# Minibinder changes against an AbiEii/AbiGii family toxin

The target is a nucleotidyl transferase of the AbiEii/AbiGii toxin family, from Pseudomonadota.

Target sequence: MKIIRPYAADDYPDFFEDPDTSVIVLSARRTFWEKATALHAEAHRPAESQTPQYFSRHYYDLAMLLDTDEGNAAATDFDLLAQVAQHKTAFFRSGWASYDTAKPGSLRLMPDEARIKDLRADYRAMAPMMFDENPPSFDKLLAKIAVLQEAINR

Starting binder, 65 residues: GATIRLLKKNDDFKLYEIEGDNFKLRIVFPKDSKKAYVHLRIYYKGGVLSSFFETDKVLDEDDFQ

The two are predicted to dock like this:
């Protein structure tokens, strides 16, 4: 059998060999802000630019992380947010993504209202990939994310 | 060992599930895309962690047959 490894290996160690709980926690906290800054970029996406297929996965991942100790610990680690945003500013040249405003007080996790219909449809298209038979609705994901955004920007 | 199952196949995509001792993943191969999308769930002492990611690597689909 072939070993399958995630493409984003810098976010996750090789989980199929000798995982370290400390390493898993660190990767989860970084993933939290990787997902949050992806949402921030989407909130600034120009009207003529199309949201990529299955982009709604990022809303799901962030919302599910909020149910974990790792996600709750990450949510107040604003130094890690700054590191992730700085890295994305330096290495990803989507000028519209506004990574320089991805900080407390100006972080945007909620999508532009005009995009919600398409994101909801995209999320429905992802249903076969979900492990849970009754995953939360896209609107329930957004409700959790709105609470997080408000907390970060206070 | 890991077990491999074809969960769904239609005109839009093929979907596989791979399950090992401490992980599950689902891989979708959209019909007209070079990308595959993975939902990985990992079980460890501290709980459960899951994440979706995409891969540009071509997985040999025949390895799942």
């Amino acid at each position: 059998m072939k070993i399958i490894r995630p493409y984003a290996a810098d976010d996750y160690p090789d989980f199929f060999e000798d995982p370290d709980t400390s390493v898993i926690v660190l990767s989860a906290r970084r993933t939290f802000w990787e997902k949050a800054t992806a949402l921030h970029a989407e909130a600034h996406r120009p009207a003529e630019s199309q949201t990529p297929q299955y982009f709604s996965r990022h809303y799901y991942d962030l919302a599910m992380l909020l149910d974990t100790d790792e996600g709750n610990a990450a949510a107040t680690d604003f130094d890690l947010l700054a590191q992730v945003a700085q890295h994305k500013t330096a290495f990803f040249r989507s000028g519209w993504a506004s990574y320089d405003t991805a900080k407390p007080g100006s972080l945007r996790l909620m999508p532009d209202e005009a995009r919600i219909k398409d994101l909801r449809a995209d999320y429905r298209a992802m249903a076969p990939m979900m492990f849970d038979e009754n995953p939360p609705s896209f609107d329930k994901l957004l409700a959790k994310i709105a609470v997080l955004q408000e907390a970060i920007n206070r | 060992g890991a077990t491999i199952r074809l969960l769904k196949k239609n005109d839009d995509f093929k979907l596989y599930e791979i399950e090992g001792d401490n992980f599950k993943l689902r891989i979708v191969f959209p019909k007209d895309s070079k990308k595959a999308y993975v939902h990985l769930r990992i079980y460890y002492k501290g709980g459960v962690l899951s994440s979706f990611f995409e891969t540009d690597k071509v997985l040999d689909e025949d390895d799942f047959q």

The target site combines helical residues, including R57, Y60, D61, P128 and M129, with loop residues such as Y12, F15, F16, Y54 and F131. The binder meets it mainly with β-strands. All structures are modelled, and every binding effect is predicted by scoring those models rather than measured. Each mutant is made from, and compared with, the current lead, initially the starting binder.

## 1. Y37E + F53L

Binder Y37 rests against target Y54 and M129, and binder F53 against target P6. Predicted affinity falls sharply, and the mutant cannot be placed reliably. Losing two aromatic rings and putting a charge beside methionine may both contribute.

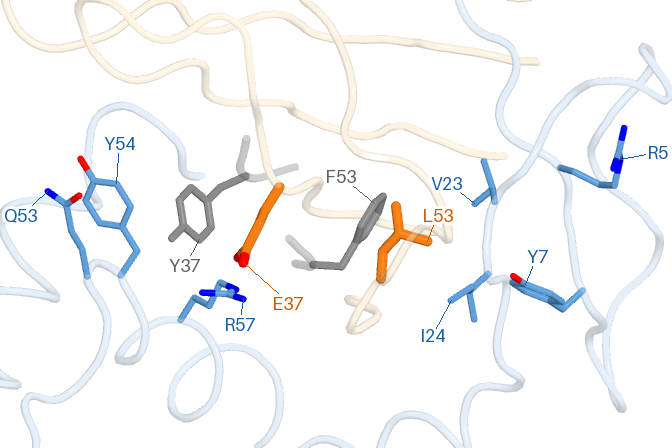
Y37E + F53L near target Y7, Y54 and R57, with old side chains gray, new ones orange and target residues blue. Here and below, any dashes link polar atoms that lie close in one sampled model; only those that persist from model to model count as bonds in the text.

## 2. F52Q

Binder F52 nestles among target R57, Y60, D61, M126, M129 and M130, while its backbone hydrogen-bonds to target K35 and D61. This single change is expected to reduce affinity greatly, and no dependable pose emerges. Glutamine keeps the backbone groups, so the likely loss is the ring filling a methionine-rich pocket.

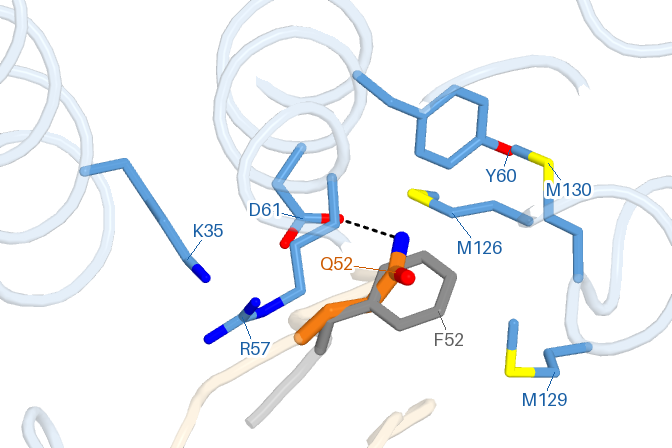
F52Q among target K35, R57, Y60, D61, M126, M129 and M130.

## 3. L15F + F23P + L25N + L49K

In order, these binder residues touch target P128, F16, I4, and Y12 with A28. The mutant is far inferior by the score, with an uncertain binding mode. Proline may disrupt its strand, while asparagine and lysine make hydrophobic contacts polar.

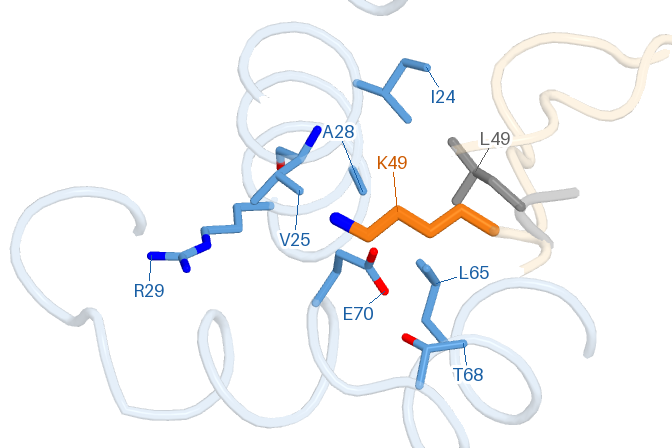
L49K near target I24, A28 and T68, with the mutant laid onto the earlier design's pose.

## 4. L25M + Y44F + L49F + E54I

Binder L25 meets target I4, L49 meets target Y12 and A28, and E54 grazes target Y7 and R57. Binder Y44 lies on target T21 and I24 and hydrogen-bonds to E70. Predicted affinity falls, and the pose is unresolved. Phenylalanine lacks the hydroxyl for the bond to target E70, one possible cause among several.

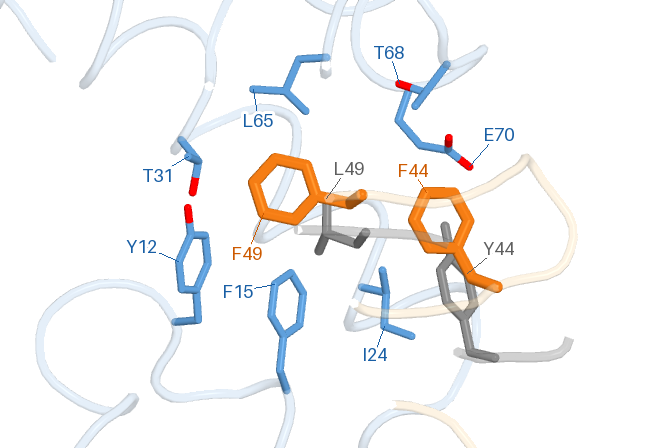
Y44F + L49F near target Y12, I24, T68 and E70.

## 5. N22Y + K24Y + L25W + F64V

Binder N22 brushes target F15, K24 leans on target F131, and both L25 and F64 contact target I4. The combination is far inferior by the score. With no trustworthy model, crowding by three new aromatic side chains is only a guess.

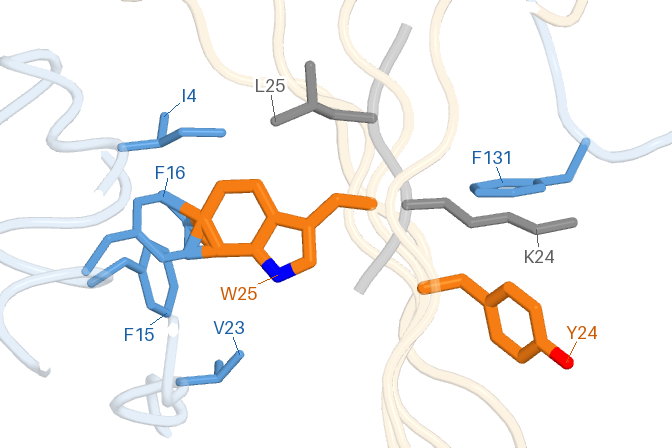
K24Y + L25W near target I4, F16 and F131.

## 6. K24L + L25F + S51Y + E54Y

Binder K24, L25 and S51 touch target F131, I4 and Y12 respectively, while binder E54 only skims target Y7 and R57. Predicted affinity falls steeply, leaving no credible pose. Tyrosine may be too large for the space serine occupies, though that change is not isolated.

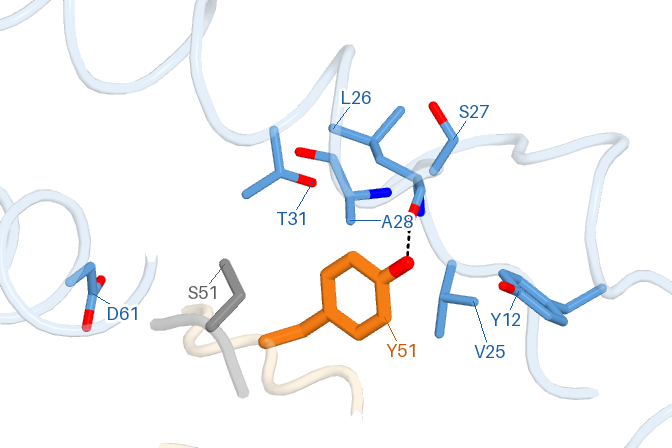
S51Y near target Y12, A28, T31 and D61.

## 7. K14L + L40V + R41A + E54V

Binder L40 sits against target F15 and F16, and binder R41 lies along target F131 and forms a salt bridge with D132. Binder K14 has no persistent contact, and E54 only marginal ones. These changes are expected to reduce affinity strongly, and placement becomes unreliable. Alanine cannot form the salt bridge, and valine may fall short of the rings.

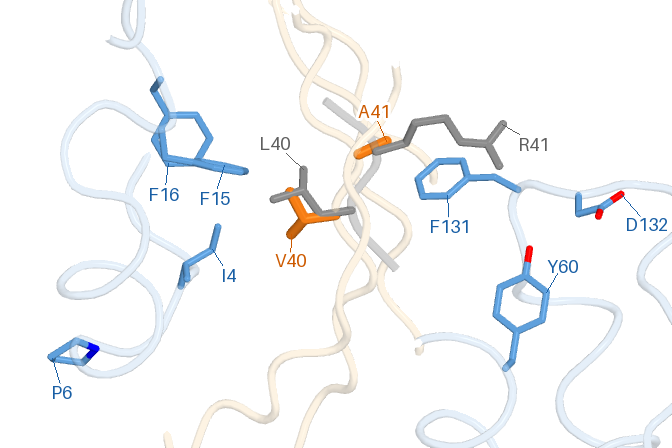
L40V + R41A near target F15, F16, F131 and D132.

## 8. E17R + S51T + F52V + F64Y

Binder E17 grazes target F131, S51 touches target Y12, F52 fills the methionine-rich pocket, and F64 meets target I4. By the score this mutant is much inferior, and it has no settled pose. Valine probably underfills the pocket, consistent with F52Q, but the other changes may also matter.

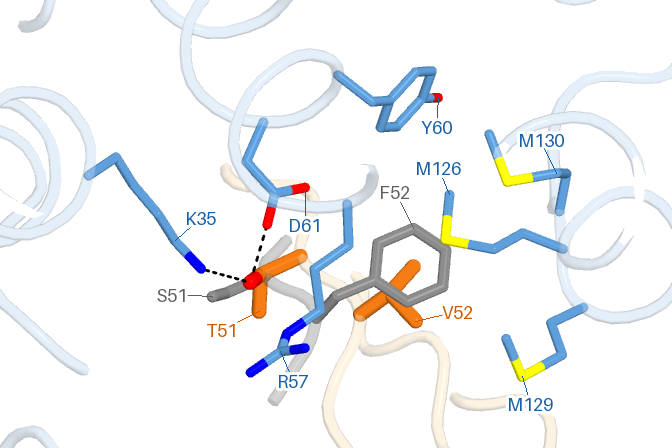
S51T + F52V near target R57, Y60, D61, M126, M129 and M130.

## 9. H39Y + T55V

Binder H39 fits against target Y60, M130 and F131 and hydrogen-bonds to the M129 backbone, while binder T55 brushes target Y7. Predicted affinity falls a long way, and the complex is poorly defined. The longer tyrosine probably cannot reproduce histidine's hydrogen bond in that space, although T55V is not ruled out.

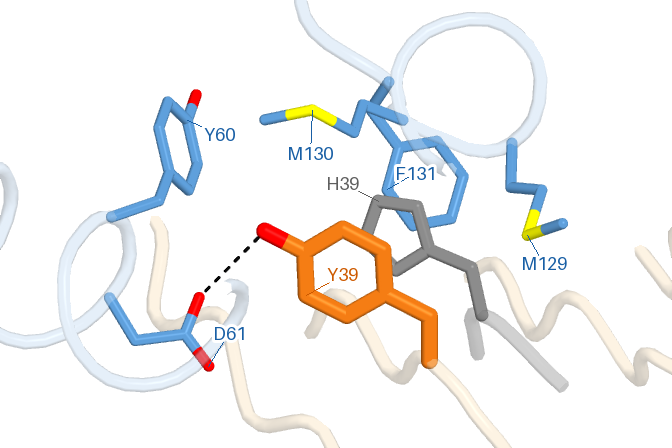
H39Y near target Y60, M129, M130 and F131.

## 10. I18V + D63F

Binder I18 has no lasting target contact, and D63, in the binder's helix, forms a salt bridge with target K2. Predicted affinity rises sharply, and this mutant becomes the current lead.

Binder F63 now lies against target I3, while V18 stays off the interface. Binder F23, L49 and T55 gain contacts with target M1, T68 and Y7 respectively, and binder F53 leaves target P6. Hydrophobic burial may be worth more here than an exposed ion pair, but I18V could also help by adjusting the fold.

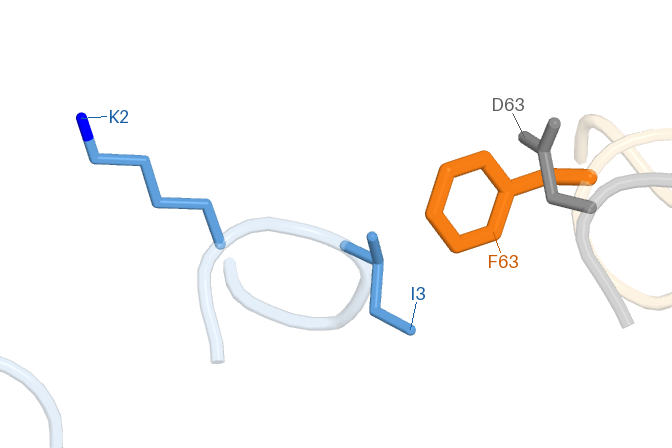
D63F beside target K2 and I3.

## 11. R41M + F53L

In the current lead, binder R41 rests on target F131, and binder F53 on target Y7, A8 and D11. The pair is expected to reduce affinity substantially and yields no reliable pose. Methionine removes a positive charge near target D132, and leucine offers less flat surface than phenylalanine, so either could be responsible.

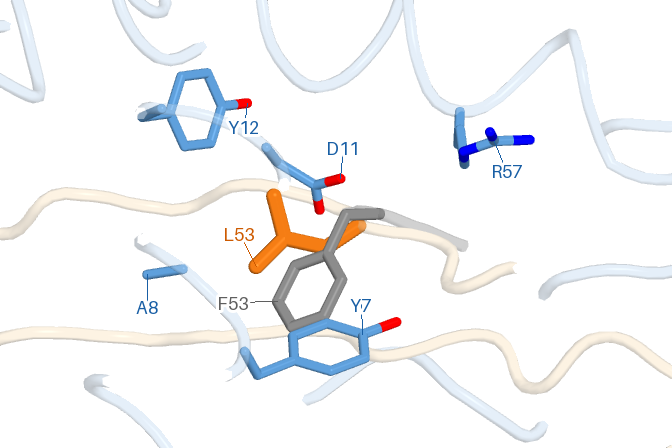
F53L near target Y7, A8 and D11.

## 12. V48K + F53V

Binder V48 just reaches target T68, and binder F53 covers target Y7, A8 and D11. The result is far inferior by the score, its placement doubtful. As in mutants 1 and 11, removing this ring accompanies a large loss, which suggests it matters without isolating it.

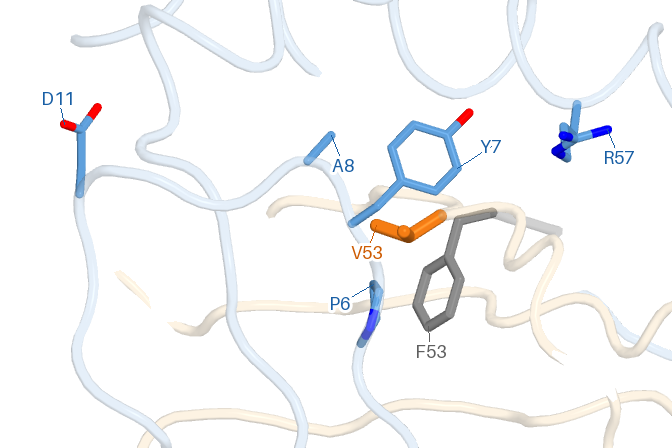
F53V near target Y7, A8 and D11.

## 13. F13Y + R26Y + E54R + L59A

Binder F13 touches target P128, and R26 hydrogen-bonds to the backbone of target P128 and M130 while lying along M129 and F131. Binder E54 now forms a salt bridge with target R57, and binder L59 has no steady partner. Predicted affinity falls heavily, with no convincing pose. Tyrosine is unlikely to replace arginine's hydrogen bonds, and E54R puts like charges together.

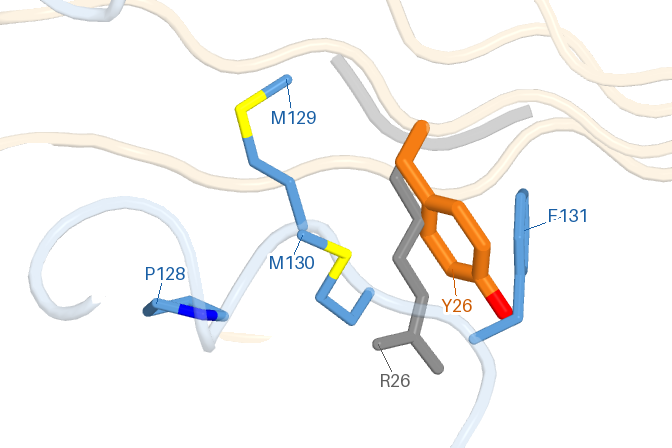
R26Y near target P128, M129, M130 and F131, with the mutant laid onto the earlier design's pose.

## 14. L59F

Binder L59 sits in a loop without a stable target contact. Predicted affinity is essentially unchanged, so the change is not kept. The new ring reaches target I4 and P6, and binder L25 gains target F16, but binder F23 and T55 lose target M1 and Y7. These gains and losses may cancel.

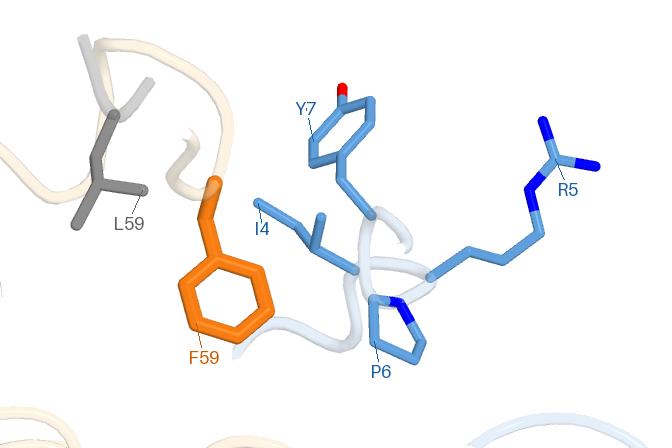
L59F near target I4, P6 and Y7, with the old binder laid onto the new pose.

## 15. V28F

Binder V28, on the third strand, touches target M129. The change is expected to enhance affinity and is carried into the current lead. Phenylalanine keeps that contact and extends to target Y54, while binder R26 gains target M130 and binder S51 loses target Y12. The ring probably fills hydrophobic space that valine leaves open.

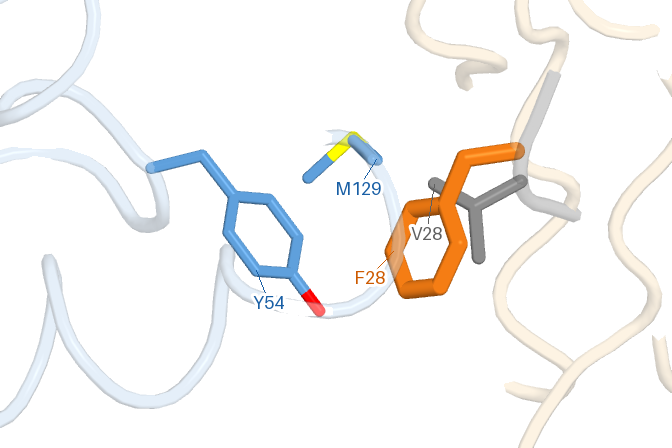
V28F beside target Y54 and M129.

## 16. F13Y + Y37W + V58A + L59D

In the current lead, binder F13 touches target P128, Y37 meets target Y54 and R57, and L59 meets target Y7. Binder V58 has no regular contact. The mutant is superior by the score, and all its changes are kept.

Binder W37 adds target M129 to its contacts, Y13 stays on target P128, and neither A58 nor D59 holds a contact. Binder F28 gains target P128, while R26 loses its hydrogen bond there. Tryptophan's broader ring is a plausible contributor, but no change is isolated. F13Y appears here too, so it probably does not explain mutant 13 by itself.

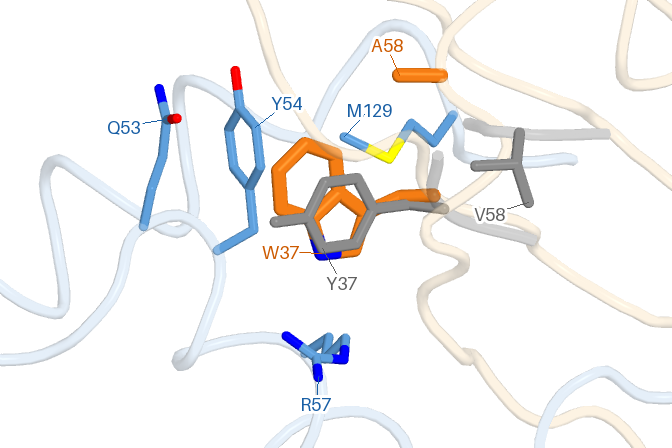
Y37W + V58A near target Q53, Y54, R57 and M129.

## The resulting design

Mutant 16 is the best overall, carrying F13Y + I18V + V28F + Y37W + V58A + L59D + D63F. Its predicted affinity is far above that of the starting binder, and its interface is modelled with confidence.

Final binder: GATIRLLKKNDDYKLYEVEGDNFKLRIFFPKDSKKAWVHLRIYYKGGVLSSFFETDKADDEDFFQ

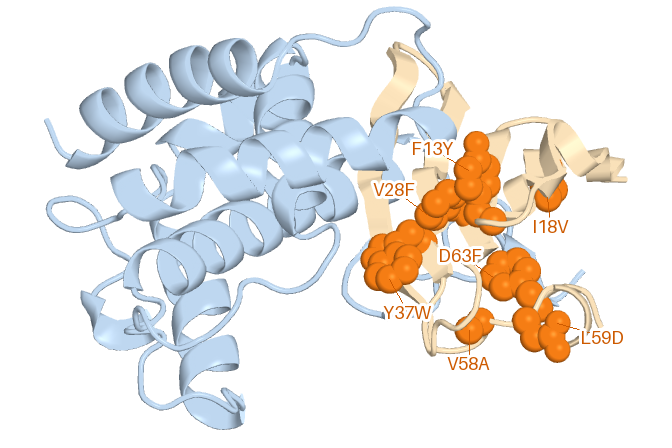
The final complex, with the target pale blue, the binder pale orange and side chains that differ from the start as orange spheres.

## What the predictions favor

The predictions favor aromatic side chains around target M129: binder F52 in the methionine-rich pocket, with F28 and W37 reaching target Y54. Only F52 and F28 are supported by single changes. Binder F23, L40 and I42 provide hydrophobic cover for the loop carrying target F15 and F16, and binder F53 sets a ring against target Y7. Binder F63 arrives with the large predicted gain, though its contact with target I3 does not persist in the final model.

The favored design also keeps specific polar partners: binder R26 and H39 for the backbone of target M130 and M129, and binder R41, Y44 and E54 for target D132, E70 and R57 respectively.

The predictions argue against smaller or polar residues at binder position 52 and, less directly, against removing the ring at 53 or replacing those polar partners. Extra hydrophobic bulk is not enough by itself, as it brings no predicted benefit at binder position 59.